# Side-chain replacements in a nanobody against a phage RNA polymerase subunit

The target is a protein annotated as a DNA-directed RNA polymerase II subunit from an unclassified Caudoviricetes phage, possibly a single domain of it. The site is a face of β-strands and adjoining loops bearing aromatic and charged side chains. All structures and binding changes described here are computational predictions, not measurements.

Target sequence: MTEQKRKEIRRLEKLHGVKVGERIRLRIQSTLRDEEVDSDGVHEIRGKVYQVYERFVVIKTSFGTHPSYFWSDFEKWRVV

Starting nanobody (VHH): EVQLVESGGGLVQAGGSLRLSCVASGIIISLYAMAWYRQPPGNERDWVATIMGDETGYADSVKGRFTVSRDNAKNTLYLQMNSLEPEDTATYYCWDQHNNIWGQGTLVTVSS

Structure prediction before any mutation:
Amino acid sequence: MTEQKRKEIRRLEKLHGVKVGERIRLRIQSTLRDEEVDSDGVHEIRGKVYQVYERFVVIKTSFGTHPSYFWSDFEKWRVV
Amino acid sequence: EVQLVESGGGLVQAGGSLRLSCVASGIIISLYAMAWYRQPPGNERDWVATIMGDETGYADSVKGRFTVSRDNAKNTLYLQMNSLEPEDTATYYCWDQHNNIWGQGTLVTVSS
């Protein structure tokens, strides 16, 4: 990892108030059919901030998937 | 109904290149996060690359060698794989994150 890349990651972390490796929870209102017990329309994602980009963040979920979210959606759904 | 069909896999020598395609129907892929994953034999499915809007992201193991792109007119996702290594041997899947739909996969075998 180059110094320039490390500096860019730190910039994005500061800009969006996150750290790579940080545990996060997202509460997403979803009606996807593969969620059979979608009783209140809420789907919870647990994982870690994996990679940060200008427009989106990649999360590594506890199931091993790597969903990507626009920062506006991430901020909306993040549980403190 | 969303369907994703991968193609372009095959047997290739180390150092070679392949371009994978994922043709989508039932979804407009330019509107959503689309990703490539791979599953090496006997291992878990690993993230490879994501395209979201006009920005792309990559797993560290493929940065500089792989490029994800899409052709909106053909509703097709691509993965250009260069400088292939035996460790890249896997079944490659495309993933529609919005609907949580996977393709059936296309096998890439890289021989030394």

Numbering is sequential along each chain and follows no antibody scheme. Initially, the binder's framework W47 lies against target Y50, Q51, V58 and H66, while its Y37 hydrogen-bonds to the H66 backbone. CDR2 meets target Y53 to F56, and CDR3 meets P67 and S68. Each variant is made from the current lead and compared with it.

## 1. H98→R

H98→R in CDR3 leaves predicted affinity essentially unchanged. The histidine only grazes target L32, and the arginine finds no stable partner. Binder W95 gains contact with target T65, but the starting design remains the current lead.

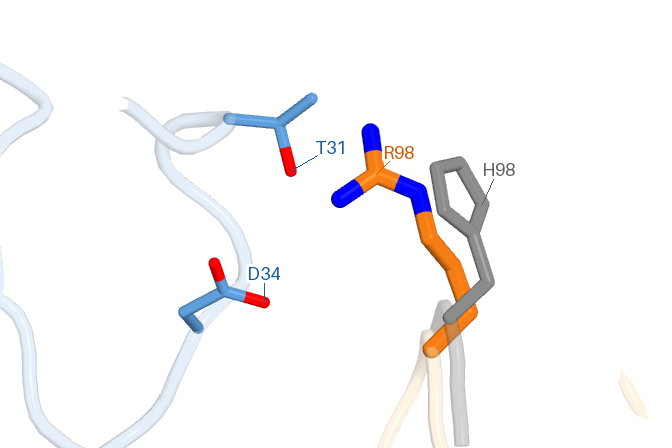
H98→R near target T31 and D34, with the old side chain in gray, the new in orange and target residues in blue. These views use one predicted model apiece and draw its polar contacts as dashes; only those that persist from model to model count as bonds in the text.

## 2. M52→I and T56→I

With M52→I and T56→I in CDR2, predicted affinity increases. Methionine lay against target F56, S68, Y69 and F70; in a shifted pose, isoleucine meets R55 and F56. Position 56 remains peripheral. Binder Y37 switches its hydrogen bonding from target H66 to S68, and binder A33 reaches F70. The stiffer, branched residue 52 may favor this seating, though neither replacement is isolated. Both are carried forward.

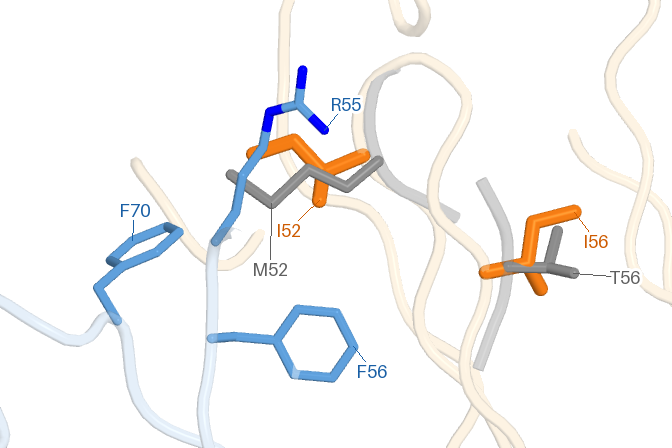
M52→I and T56→I with target R55, F56 and F70, the old binder overlaid on the new pose.

## 3. A33→L, E55→K, I56→L and H98→L

Combining A33→L, E55→K, I56→L and H98→L gives a much poorer predicted binder, with no reliable placement on the target. In the current lead, A33 and H98 touch target F70, and E55 hydrogen-bonds to the backbone of target E54 and R55. Reversing the charge beside that arginine is one plausible cause. The variant is discarded.

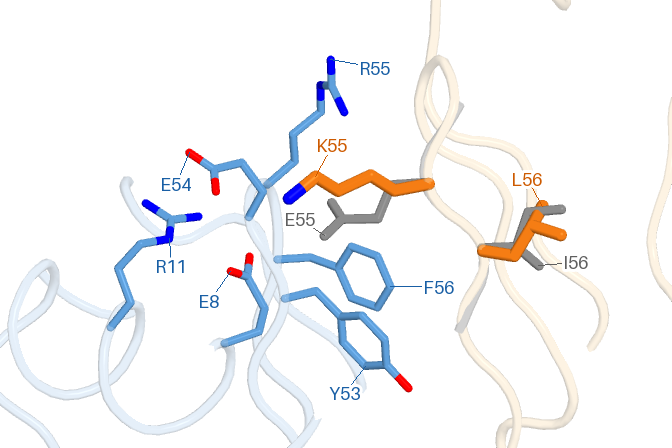
E55→K and I56→L overlaid on the earlier pose, with target E8, R11, Y53, E54, R55 and F56.

## 4. T50→Y and H98→F

Predicted affinity decreases sharply with T50→Y in CDR2 and H98→F, and the model cannot settle on a pose. Binder T50 already rests against target F56, and H98 against F70, so larger rings may lack room. Neither is kept.

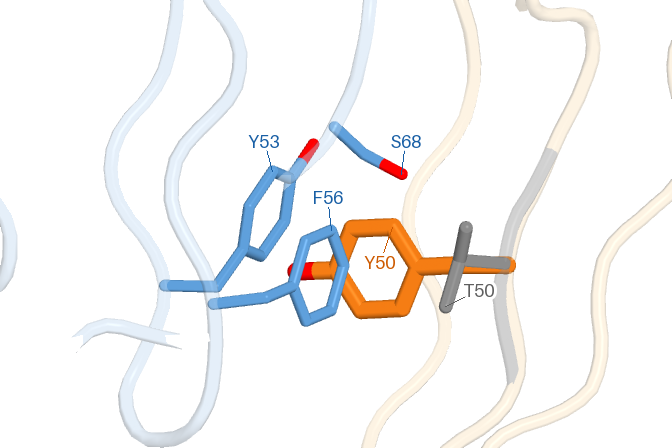
T50→Y overlaid on the earlier pose, with target Y53, F56 and S68.

## 5. E55→D and Q97→F

The variant with E55→D and CDR3 Q97→F is a far poorer predicted binder, and its docking is uncertain. Aspartate may be too short for glutamate's hydrogen bonds to the target backbone, while phenylalanine puts bulk where glutamine touched target F70. The current lead stands.

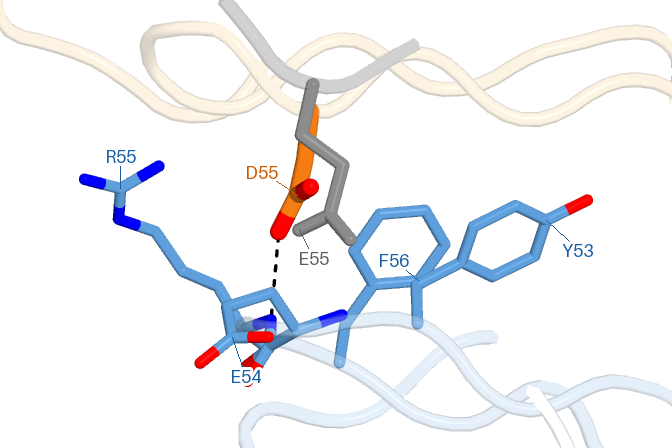
E55→D with target Y53, E54, R55 and F56.

## 6. A33→H, I52→L, Y58→E and A59→V

A33→H, I52→L, Y58→E and A59→V together decrease predicted affinity greatly. Yet H33 adds contact with target F56 and a hydrogen bond to S68, L52 reaches F70, and V59 meets H66. Meanwhile the framework loses hydrogen bonds from Y37 and D46, and W47 leaves target Q51. The added loop bulk may come at the framework's expense, and the set is dropped.

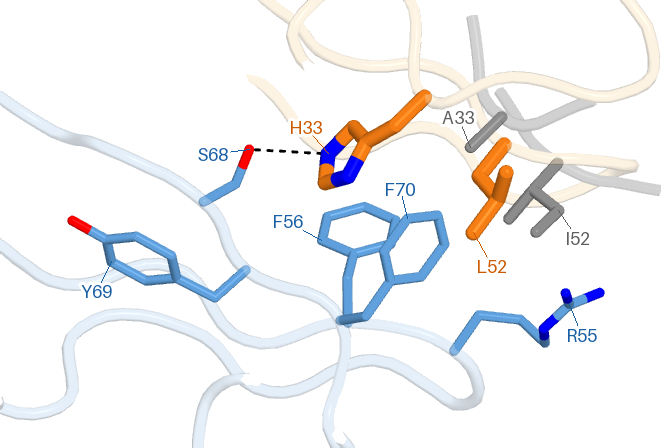
I52→L and A33→H with target R55, F56, S68, Y69 and F70.

## 7. Y32→R and H98→R

Y32→R in CDR1, paired with H98→R, yields a better predicted binder. Neither arginine makes a steady contact here, but the pose shifts, returning binder Y37 to target H66 and W47 to Y50. Attraction toward the target's acidic D34–E36 loop is a possible explanation. H98→R alone was neutral earlier, which points tentatively to R32. Both enter the current lead.

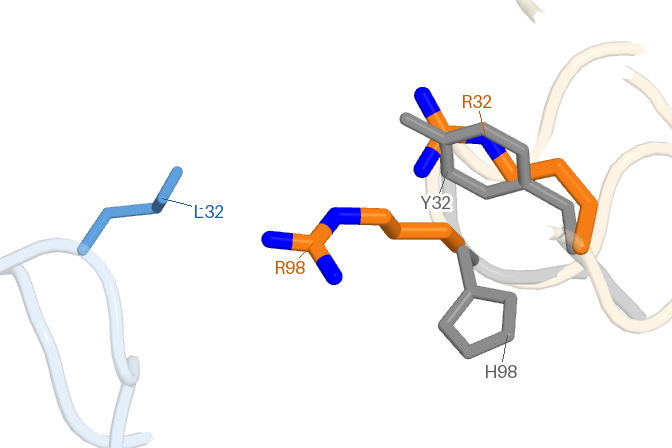
H98→R and Y32→R with target L32, the old binder overlaid on the new pose.

## 8. N99→S

Predicted affinity increases with N99→S in CDR3. Neither side chain engages the target consistently, and binder T50 loses packing against target S68, so the contacts do not explain the gain. Serine is retained.

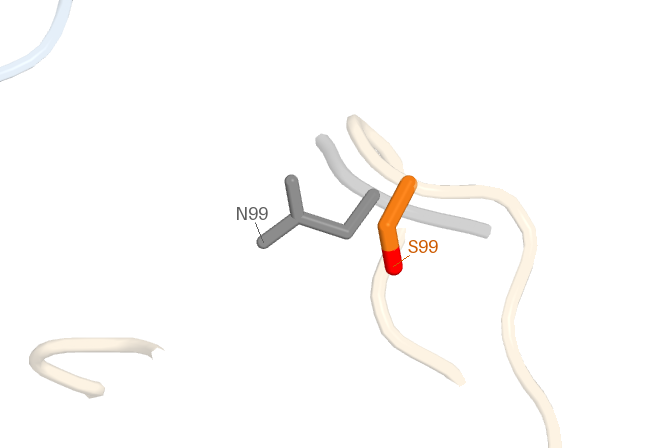
N99→S, with no target residue near enough to draw.

## 9. Y58→F

Y58→F in CDR2 makes little difference to predicted affinity. This residue hydrogen-bonds to target Y53 through its backbone, so the hydroxyl appears dispensable. A salt bridge from binder R32 to target E36, by now present in the current lead, is absent from this variant. Tyrosine stays.

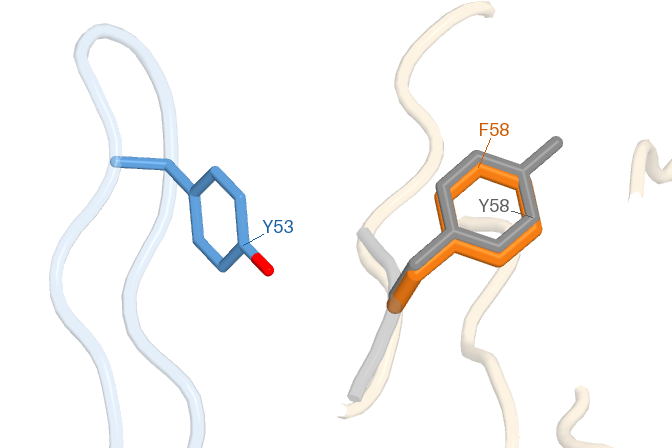
Y58→F with target Y53.

## 10. R32→I and R98→E

R32→I with R98→E makes a much poorer predicted binder. Isoleucine loses the salt bridge to target E36, and glutamate finds no partner where arginine brushed V37. Binder E55 also loses its pairing with target R55. Making these loops more negative probably suits the acidic target loop badly, and both arginines are kept.

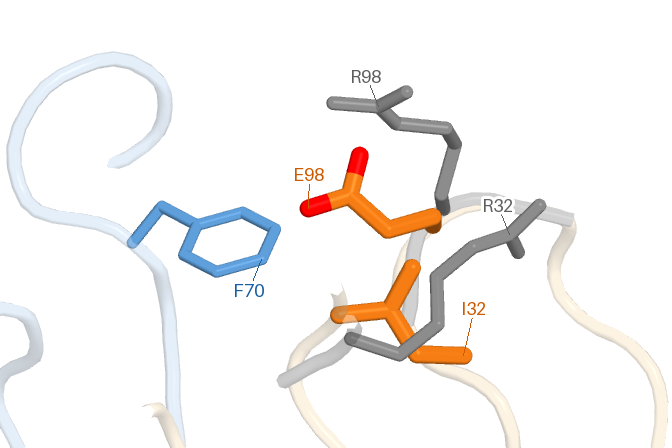
R98→E and R32→I with target F70, the old binder overlaid on the new pose.

## 11. E55→D and Q97→E

Under E55→D and Q97→E, predicted affinity decreases steeply and no dependable pose emerges. In the current lead, which is unchanged, E55 pairs with target R55 and Q97 hydrogen-bonds to the S68 backbone. Aspartate shortens the first residue's reach, and glutamate removes the second's amide donor. Either could be responsible.

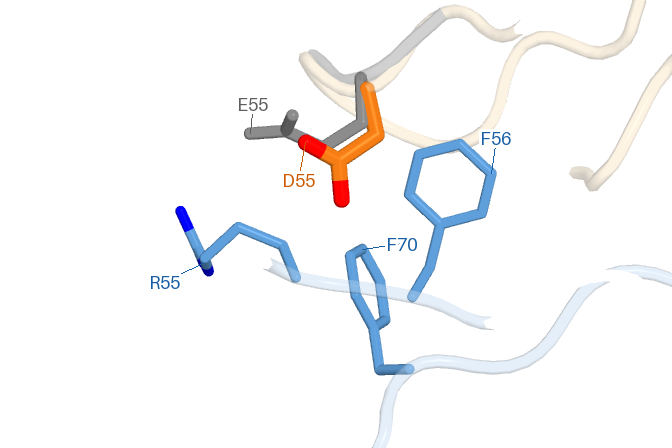
E55→D overlaid on the earlier pose, with target R55, F56 and F70.

## 12. I27→Y, R32→H, A33→S and I52→A

The combination of I27→Y, R32→H, A33→S and I52→A is a far poorer predicted binder. CDR1 positions 27 and 32 both release target E36. Alanine at 52 meets target R55 and F56 but no longer spans S68 to F70, and binder Y37 leaves H66 as the pose moves. Lost charge and lost hydrophobic bulk may both contribute. Nothing is carried forward.

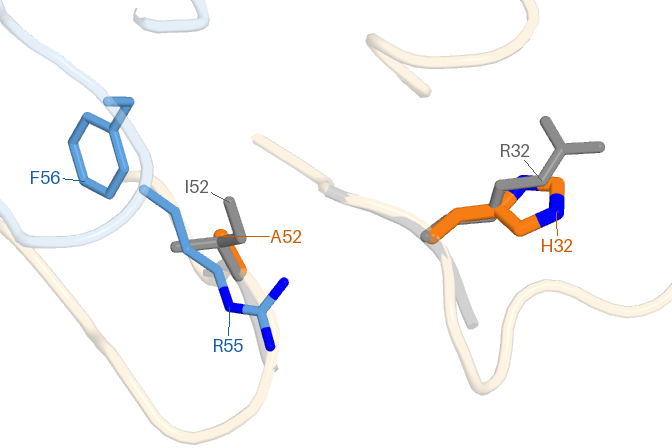
I52→A and R32→H with target R55 and F56, the old binder overlaid on the new pose.

## 13. I27→R, T50→V, I52→L and A59→S

Predicted affinity holds roughly steady with I27→R, T50→V, I52→L and A59→S. Leucine covers the same target patch as isoleucine, and valine trades a hydrogen bond to S68 for packing against F56. R27 and S59 are marginal. Binder E55 exchanges its salt bridge for a hydrogen bond to the target E54 backbone. These trades seem to balance, and the current lead remains.

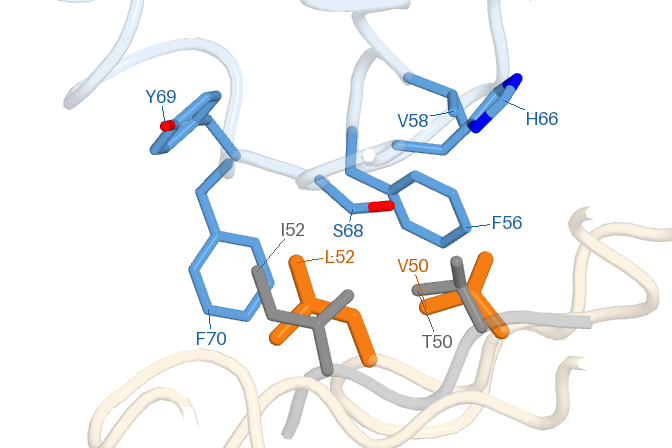
I52→L and T50→V with target F56, V58, H66, S68, Y69 and F70.

## 14. R32→Y

On its own, R32→Y decreases predicted affinity markedly. Tyrosine keeps neither the packing nor the salt bridge with target E36. The pose shifts, loosening binder Y37 from target H66 and I52 from S68. Arginine's long, positive side chain appears to help seat the whole interface, and it is retained.

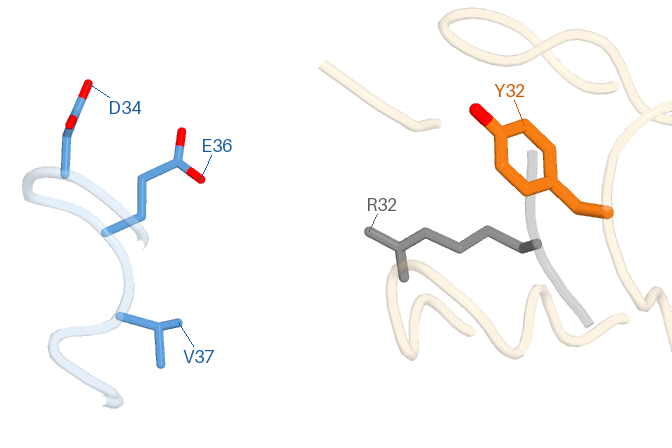
R32→Y with target D34, E36 and V37.

## 15. G26→A, L31→R, T50→G and R98→K

G26→A, L31→R, T50→G and R98→K produce a better predicted binder. Where arginine merely skimmed target V37, K98 forms a salt bridge with D34. A26 stays at the edge of target E36, R31 has no stable contact, and G50 gives up the hydrogen bond to S68. The new charge pair is the likeliest contributor, though it is not isolated. This variant becomes the current lead.

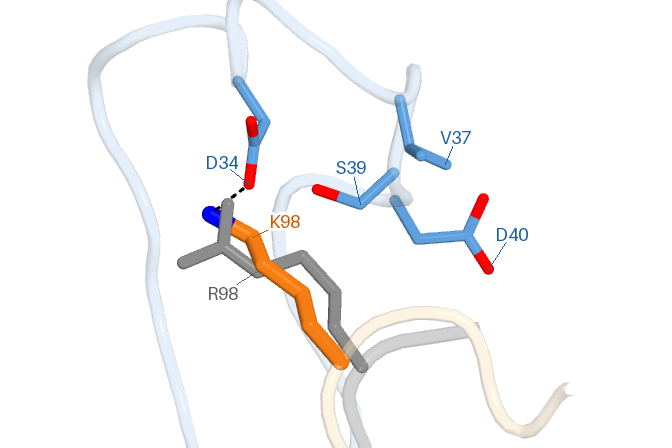
R98→K with target D34, V37, S39 and D40.

## 16. I27→H and W95→L

Predicted affinity decreases heavily with I27→H and W95→L. The CDR3 tryptophan covers target T65, H66 and P67, whereas leucine holds none of them; position 27 loses only glancing contacts. The binder moves, breaking its R32 salt bridge and the Y37 bonds to target H66. Losing the broad indole surface probably matters most. Both replacements are rejected.

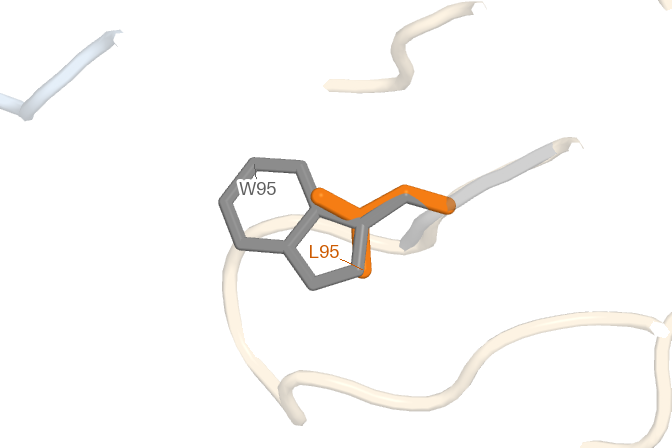
W95→L, the old binder overlaid on the new pose, with no target residue near enough to draw.

## 17. G57→Y and A59→T

With G57→Y and A59→T in CDR2, the design is a much poorer predicted binder and lacks a trustworthy pose. Glycine lies lightly against target Y53 and F56, and alanine against Q51. Larger side chains may crowd the backbone hydrogen bonding of binder Y58 between them. The small residues stay.

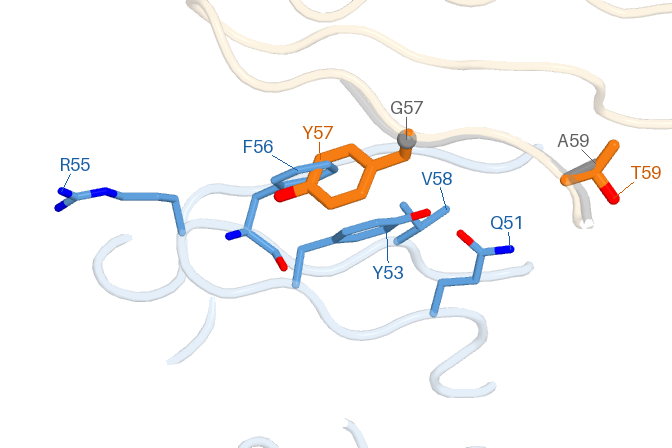
G57→Y and A59→T overlaid on the earlier pose, with target Q51, Y53, R55, F56 and V58.

## 18. A26→G and I52→M

The reversions A26→G and I52→M decrease predicted affinity considerably. Methionine touches the same target residues as isoleucine, but glycine loses its slight contact with target E36, and binder R32 loses its salt bridge. A more flexible CDR1 is a possible cause, although methionine cannot be excluded. Neither is adopted.

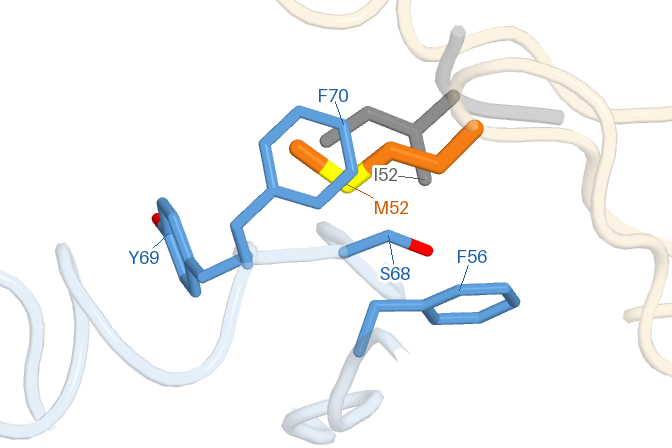
I52→M with target F56, S68, Y69 and F70.

## What this target wants from a binder

The best design is variant 15, a far better predicted binder than the start, with a confidently modelled interface. It carries G26→A, L31→R, Y32→R, T50→G, M52→I, T56→I, H98→K and N99→S.

Final sequence: EVQLVESGGGLVQAGGSLRLSCVASAIIISRRAMAWYRQPPGNERDWVAGIIGDEIGYADSVKGRFTVSRDNAKNTLYLQMNSLEPEDTATYYCWDQKSNIWGQGTLVTVSS

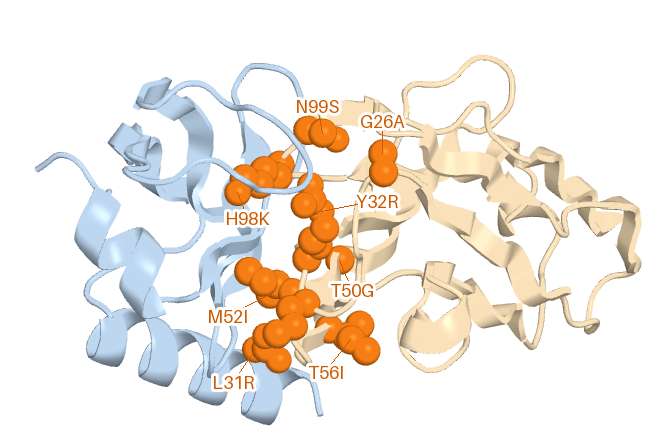
The final complex, with the target pale blue, the binder pale orange and side chains differing from the start as orange spheres.

The predictions favor positive side chains facing the target's acidic loop: binder R32 against E36, which a single replacement supports, and K98 against D34. They also favor a branched hydrophobic residue at binder 52, isoleucine or possibly leucine, over target F56 and S68 to F70. Binder Y37, W47 and W95 supply aromatic surfaces around target H66, though Y37 and W47 are never varied. Binder E55 lies against target R55 and F56, Q97 bonds to the S68 backbone, and position 58 uses its own backbone, accepting tyrosine or phenylalanine.

The predictions disfavor removing the charge at binder 32. Evidence from combined replacements, and therefore less certain, also argues against acid at 97 or 98, shortening or reversing the charge of E55, and shrinking residues 52 or 95. The same holds for adding bulk at 33 or 59 and placing large rings at 50 or 57.